# Minibinder variants against a bacterial HD domain-containing protein

Target sequence: MICNRENSGIARDGADAGGKALAILYYFYPEDTPLRRMLVRHCEQVREKALAILVDSGVELDARLAADGAMLHDIGIGRCDAPKILCEGSEPYIAHGVIGARMLREYGAANGLDLEAFARICERHTGSGITAAEVRAQALPIPVRDYLPETLEEKLVCLADKFFSKSGDMKEKPLDRIRCSMRKFGPDAAARFDALCALFKVE

Starting binder: VSEEEISRMSEYDVFRAIREKYGGSSDMIRVYYGVLDKLSEVTNSMRGQSREETRRALRYFLYLALEAVRRSRTADEFLARIRAI

Structure prediction before any mutation:
């Protein structure tokens, strides 16, 4: 057999399905470390929440895309400096979405896969989105542009992600706690979060 | 089955049952995507209906999927039941 089974399963095959996303995750995190275990747990929590919101709302969207997007949305955290969540890289944590998007675009190009939809989910999931004006005003160390979720799948993953922390007990947050956090970031961030909730009838 | 029971159905119940029966094997992946593909089919079949009608159809599918997990010995049996929905 010319290519080994791991490479073949990663490059082409949706037969290991949510495993295609998981196979990409394991490509970037090949060792069974506390970081990988935390990352997989968090992404699975976000995926489960996203599917619950989908079912409860009846919104017409691509359930497979949203589920795989949830599994991949935090792929960039290992490159970041966030020791409280086991991330021992050097990049600023706010950049993990942009970094994840780059990782997926490069991986897709190298393997003949179109991962653009997932790359967009990565770079548009932080906060309730982030506007170019907010990047500029806060001097965030990421390229100045909009990072707003636009598709229903991007919006769903962004919303579902807010219910879970990668630190502490990692339990689902009550909605009031999330709203409180969003108000601390500012009225625009809070308004964008409330719009996501309204779109999916989360309350 | 009652309308009340169907109204309480969630994807959590189905995927928990799937994980309990098929977890730790390649079958888990096959059944998981079988459910996701059917969820997408159900939403598409409800095109033009209200969100509430779509929500009820999705919950009815989840009820049938949970019964399929309980009644199936193998992933192939489960997927055959899912496809028949």
């Amino acid at each position: 057999m010319i290519c080994n089974r791991e490479n073949s399963g990663i490059a082409r095959d949706g037969a290991d399905a949510g495993g295609k996303a998981l196979a990409i995750l394991y490509y970037f995190y090949p060792e069974d470390t506390p970081l990988r275990r935390m990352l997989v747990r968090h992404c699975e929590q976000v995926r489960e929440k996203a599917l619950a919101i989908l079912v409860d709302s009846g919104v017409e969207l691509d359930a497979r895309l949203a589920a795989d997007g949830a599994m991949l949305h935090d792929i960039g955290i290992g490159r970041c400096d966030a020791p409280k969540i086991l991330c021992e890289g050097s990049e600023p944590y706010i950049a993990h979405g942009v970094i994840g998007a780059r990782m997926l675009r490069e991986y897709g190009a190298a393997n003949g896969l179109d991962l653009e939809a997932f790359a967009r989910i990565c770079e548009r999931h932080t906060g309730s989105g982030i506007t170019a004006a907010e990047v500029r005003a806060q001097a965030l160390p990421i390229p100045v542009r909009d990072y707003l979720p636009e598709t229903l799948e991007e919006k769903l993953v962004c919303l579902a992600d807010k219910f879970f922390s990668k630190s502490g007990d990692m339990k689902e947050k009550p909605l009031d706690r999330i709203r409180c956090s969003m108000r601390k970031f500012g009225p625009d961030a809070a308004a964008r979060f409330d719009a996501l909730c309204a779109l999916f009838k989360v309350e | 089955v009652s309308e009340e029971e169907i109204s309480r159905m969630s994807e959590y119940d189905v995927f928990r049952a799937i994980r309990e029966k098929y977890g730790g094997s390649s079958d888990m992946i096959r059944v998981y995507y079988g459910v996701l593909d059917k969820l997408s089919e159900v939403t598409n079949s409800m095109r033009g209906q209200s969100r509430e009608e779509t929500r009820r159809a999705l919950r009815y599918f989840l009820y049938l999927a949970l019964e399929a997990v309980r009644r199936s010995r193998t992933a192939d049996e489960f997927l055959a039941r899912i496809r028949a929905i």

All structures and binding effects described here are computed, not measured.

## The central helices and their edges

Is the binder variant with Y12->K, Y33->I and L39->M a poorer binder than the starting design, the first reference?

Prediction: Yes, a poorer binder. In the reference, Y33 lies against target A17, R64 and D68, hydrogen bonding to D68 and the A17 backbone, while Y12 and L39 only graze the target. Isoleucine lacks tyrosine's hydroxyl, a plausible cost, but the variant has no reliable modelled pose and the mutations cannot be separated.

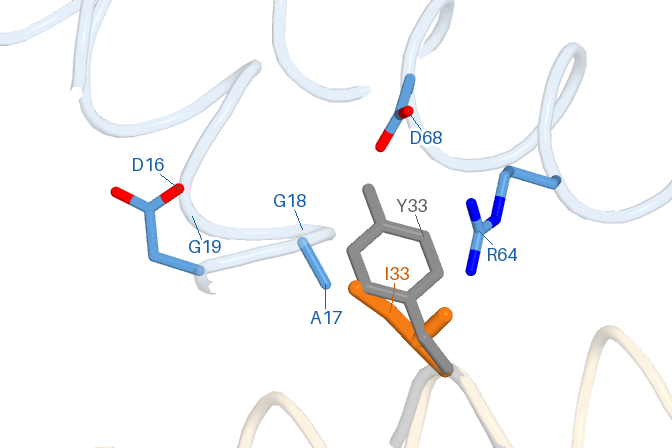
Y33->I overlaid on the reference pose, with the old side chain gray, the new one orange, and target residues including A17, R64 and D68 blue. Here and below, any dashes link polar atoms that lie close in one sampled model; the text counts only contacts that most of the models share.

Should the R51->D variant bind the target worse than the reference?

Prediction: Yes, worse. Binder R51 hydrogen bonds to the backbone of target L199. The variant cannot be placed confidently, but a negative charge may be unwelcome beside a backbone carbonyl.

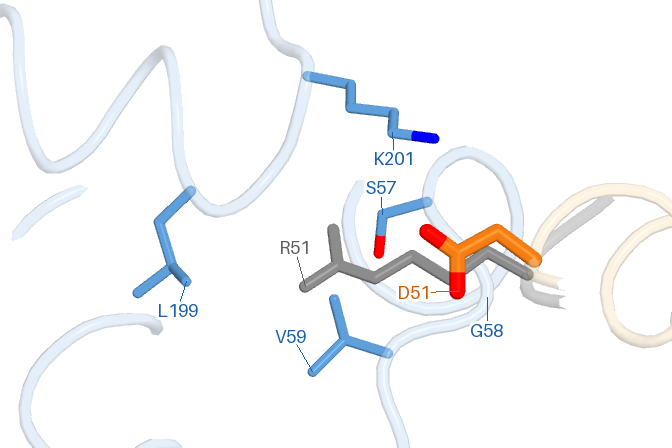
R51->D overlaid on the reference pose, near target G58, V59, L199 and K201.

What impact do L39->K and L58->Y have on binding strength?

Prediction: Binding strength decreases. Binder L58 rests on target V55, and L39 brushes target V55 and A63. Either a charge or a bulky ring could disturb this nonpolar patch, though there is no dependable pose to show it.

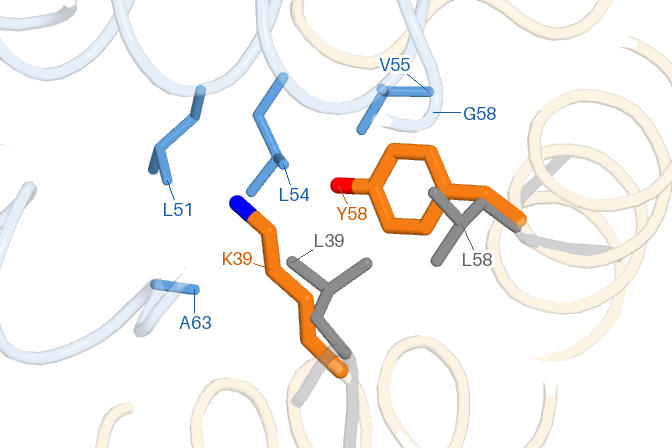
L39->K and L58->Y overlaid on the reference pose, near target L51, V55 and A63.

Is binding gained or reduced with S40->Y?

Prediction: Reduced. The small serine lightly touches the target from L61 to R64. The variant's placement is uncertain, but tyrosine is probably too large for this spot.

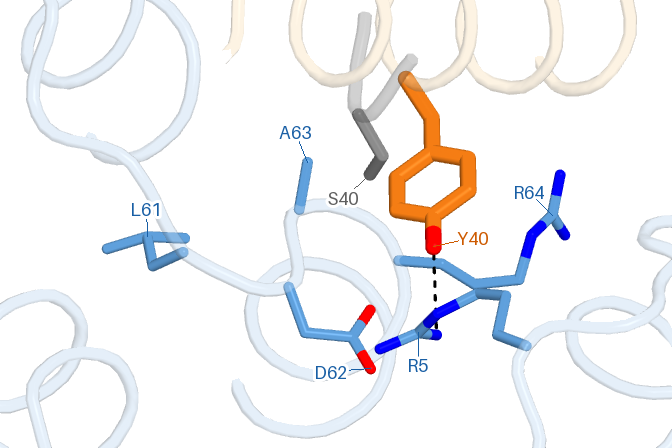
S40->Y beside target L61, D62, A63 and R64.

Is the variant with L36->D and S40->Y a poorer binder than the reference?

Prediction: Yes, a poorer binder. Binder L36 sits against target L51 and R64, where aspartate would probably give up nonpolar contact. No trustworthy pose emerges, and because S40->Y is unfavorable alone, the aspartate's share is unknown.

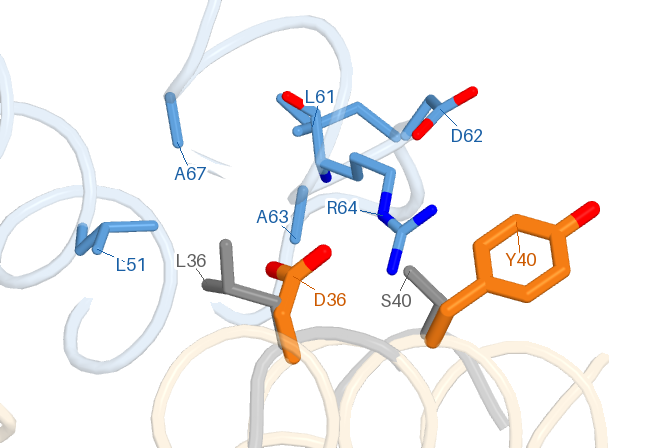
L36->D and S40->Y overlaid on the reference pose, near target L51, A63, R64 and A67.

Should the variant with L36->I, M46->R and L58->G bind worse than the reference?

Prediction: Yes, worse. Binder M46 has no lasting target contact, and isoleucine keeps position 36 hydrophobic beside target L51 and R64. Glycine removes the side chain that meets target V55, making it a likely suspect, although this combined change yields no reliable pose.

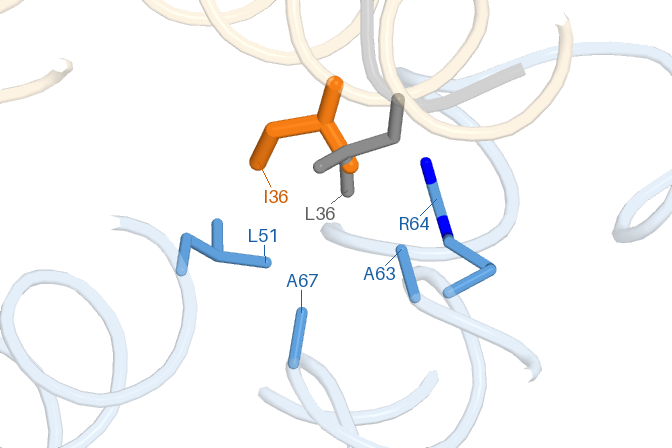
L36->I among target L51, A63, R64 and A67.

## The target's G58 to D62 loop and its flanks

How do T43->N and N44->K affect binding strength?

Prediction: Binding strength increases greatly, and this variant becomes the reference. T43 and N44 only skim the target loop. N43 now hydrogen bonds to the backbone of target V59 and L61 and leans on E60, while K44 forms a salt bridge with target D62. Binder S40 also engages target A63 and R64, and binder R47 reaches target E60. Further away, binder E11 loses its hydrogen bond to target A52, and binder I29 leaves target G19. An amide suits exposed backbone and a lysine suits an acidic loop, so either mutation or both may be responsible.

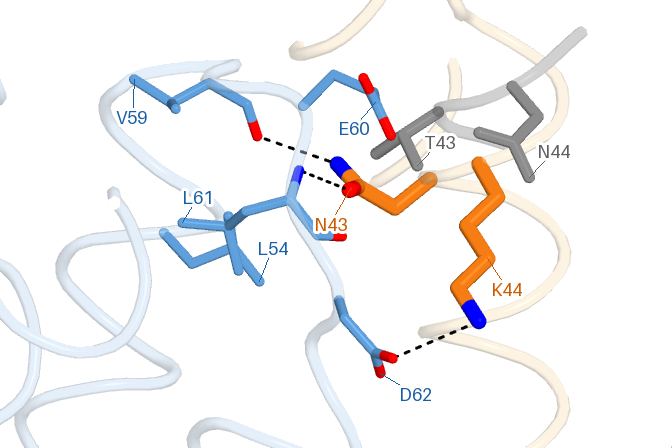
T43->N and N44->K beside target V59, E60, L61 and D62.

Is binding gained or reduced with N43->M and T54->E?

Prediction: Sharply reduced. Methionine cannot reproduce the hydrogen bonds from N43 to target V59 and L61. Glutamate brings bulk and charge to where T54 meets target G58. Both could matter, but the variant cannot be positioned with confidence.

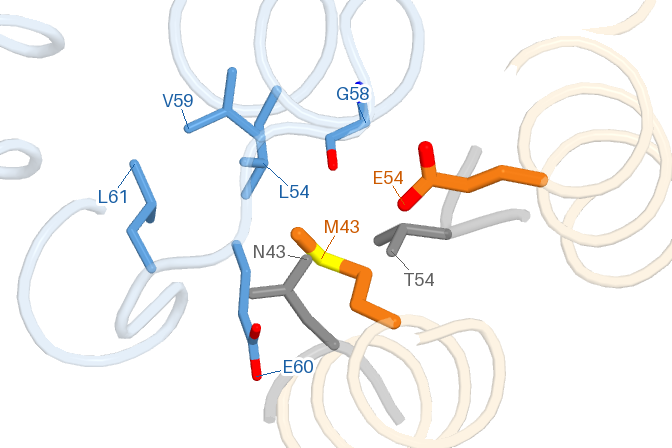
N43->M and T54->E beside target G58, V59, E60 and L61.

Is the variant with L36->W, D37->Y and R55->Y a poorer binder than the reference?

Prediction: Yes, a far poorer binder. In the reference, L36 nestles among target L51, R64 and A67, D37 forms a salt bridge with target R64, and R55 hydrogen bonds to the backbone of target D56. The aromatic replacements may crowd the interface and remove polar links, though no reliable pose confirms this.

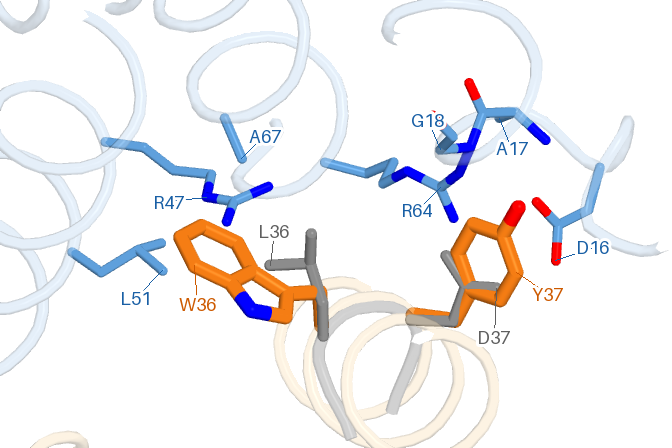
L36->W and D37->Y overlaid on the reference pose, near target R47, L51, R64 and A67.

Should the R59->K variant bind worse than the reference?

Prediction: No, it should bind better, and it becomes the reference. Like arginine, lysine lies against target V55 and forms a salt bridge with D56. Elsewhere, binder L39 settles onto target V55. The unchanged contacts at position 59 do not themselves explain the gain.

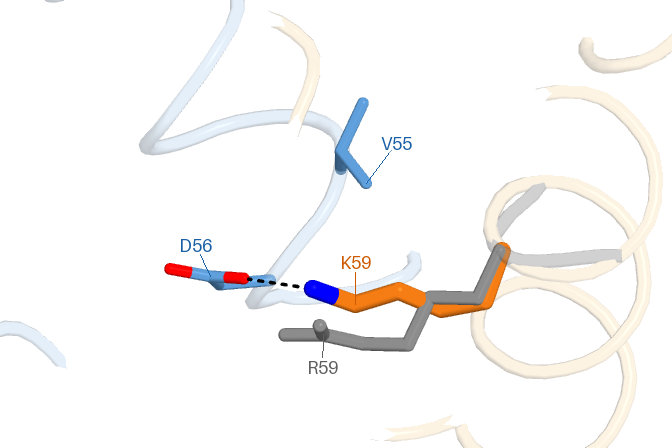
R59->K beside target V55 and D56.

What does S40->N do to binding strength?

Prediction: Binding strength is essentially unaffected, so the reference keeps S40. Both side chains hydrogen bond to target D62 and the A63 backbone. Asparagine gives up serine's contacts with target R64 but lies closer against D62, apparently an even trade. A compact polar residue seems to fit where tyrosine does not.

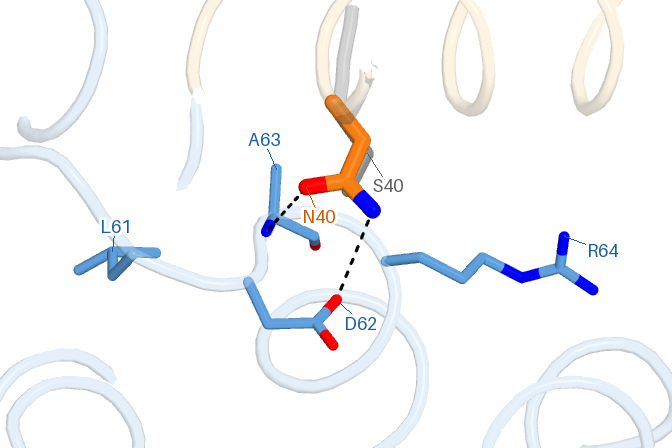
S40->N beside target L61, D62, A63 and R64.

Is binding gained or reduced with D37->P and K59->M?

Prediction: Greatly reduced. The mutations remove the charges that pair binder D37 with target R64 and binder K59 with target D56. Proline may also distort the binder's third helix. The variant has no dependable pose, and neither mutation can be singled out.

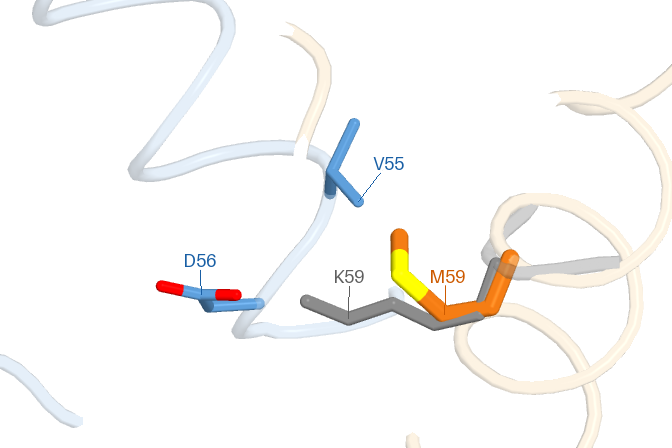
K59->M overlaid on the reference pose, beside target V55 and D56.

## Around target L51 and the rim at L199

Is the variant with E11->I, Y32->T and L36->I a poorer binder than the reference?

Prediction: No, it is a better binder and becomes the reference. I11 covers target L51 and A52 as glutamate does, but without a charge. T32 loses tyrosine's hydrogen bond to target R47 and hardly reaches it, while I36 adds that arginine to the position's contacts with target L51, R64 and A67. Binder Y33 regains a hydrogen bond to target D68, and binder L39 meets target L51. A better nonpolar fit around L51 is a reasonable inference, but the credit belongs to the set.

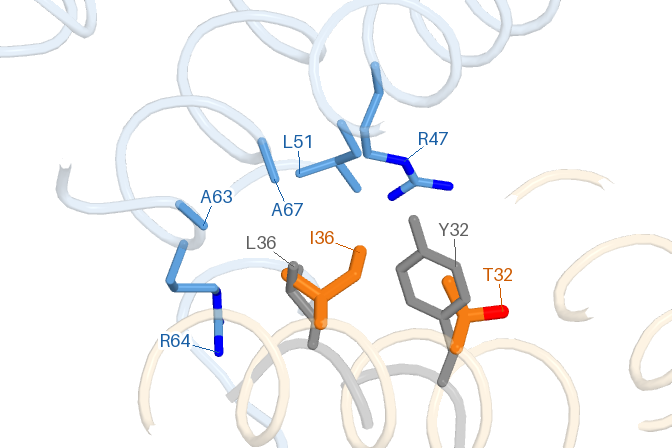
L36->I and Y32->T near target R47, L51, R64 and A67.

Should the variant with I36->K and R55->N bind worse than the reference?

Prediction: Yes, worse. K36 keeps contact with target A67 and gains a salt bridge with D68, but loses target R47, L51 and R64. N55 hydrogen bonds to the backbone of target V55 and D56 without arginine's packing against D56. Binder Y33 trades target R64 and D68 for G19, and binder S40 loses its hydrogen bond to target A63. The new polar links apparently fail to repay these losses.

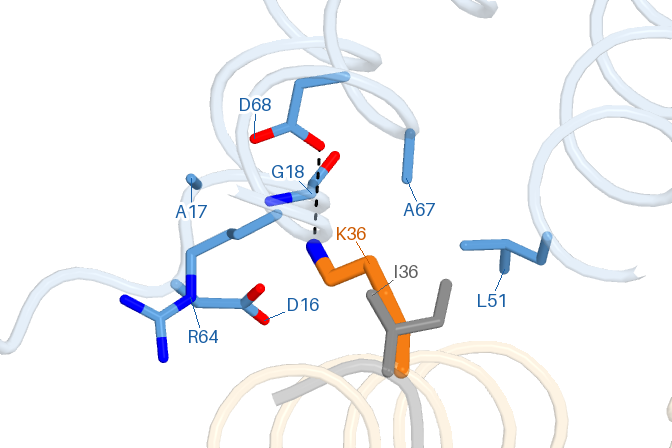
I36->K near target L51, R64, A67 and D68.

What is the impact of R51->N on binding strength?

Prediction: Binding strength stays about the same, and R51 is retained. Asparagine still touches target G58 but loses V59 and the hydrogen bond to the L199 backbone. It also removes a positive charge near target K201, which may compensate. Meanwhile, binder K59 packs closer to target D56, and binder Y33 loses a hydrogen bond to target R47. The L199 bond thus looks dispensable, suggesting that aspartate's penalty, seen in an earlier reference, comes from its charge.

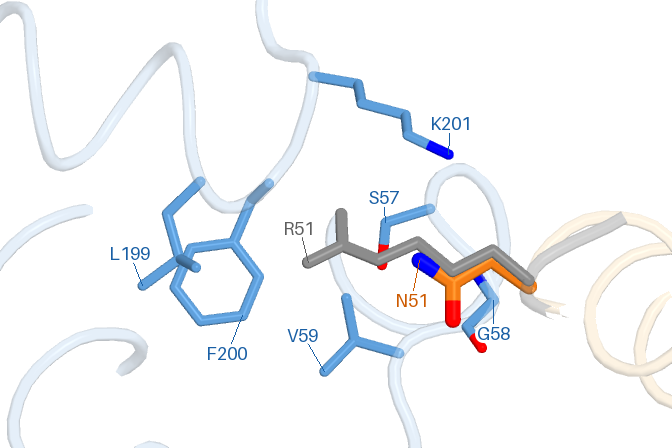
R51->N near target G58, V59, L199 and K201.

## The whole interface

The best design carries E11->I, Y32->T, L36->I, T43->N, N44->K and R59->K. It has a confidently modelled interface and is predicted to bind far better than the start.

Final binder: VSEEEISRMSIYDVFRAIREKYGGSSDMIRVTYGVIDKLSEVNKSMRGQSREETRRALKYFLYLALEAVRRSRTADEFLARIRAI

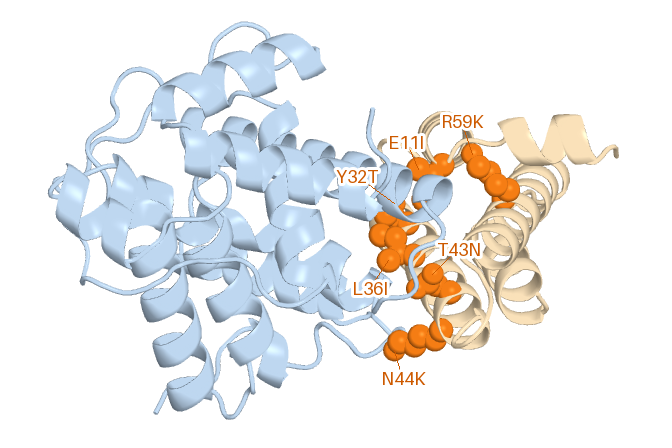
The final complex, with the target pale blue, the binder pale orange and side chains that differ from the start as orange spheres.

What does this target want from a binder?

The predictions favor a hydrophobic center, with binder I11, F15, I36, L39 and L58 covering the surface around target L51, A52, V55 and A67. Along the target's loop and the start of the next helix, they favor compact polar side chains that bond to backbone: asparagine at binder position 43, and serine or asparagine at 40. Binder K44 accompanies N43 in the largest predicted gain, though its salt bridge is not among the final model's main contacts.

Around this center, the models pair binder R19, D37, R47 and K59 with the opposite charges of target E48, R64, E60 and D56, respectively, with lysine preferred to arginine at 59. Binder Y33 and R55 add hydrogen bonds.

The predictions argue against tyrosine at binder position 40 and aspartate at 51. Less directly, the combined mutations caution against charge or bulk at 36, charge at 39, glycine or tyrosine at 58, and giving up the polar contacts at 33, 37, 43 and 59.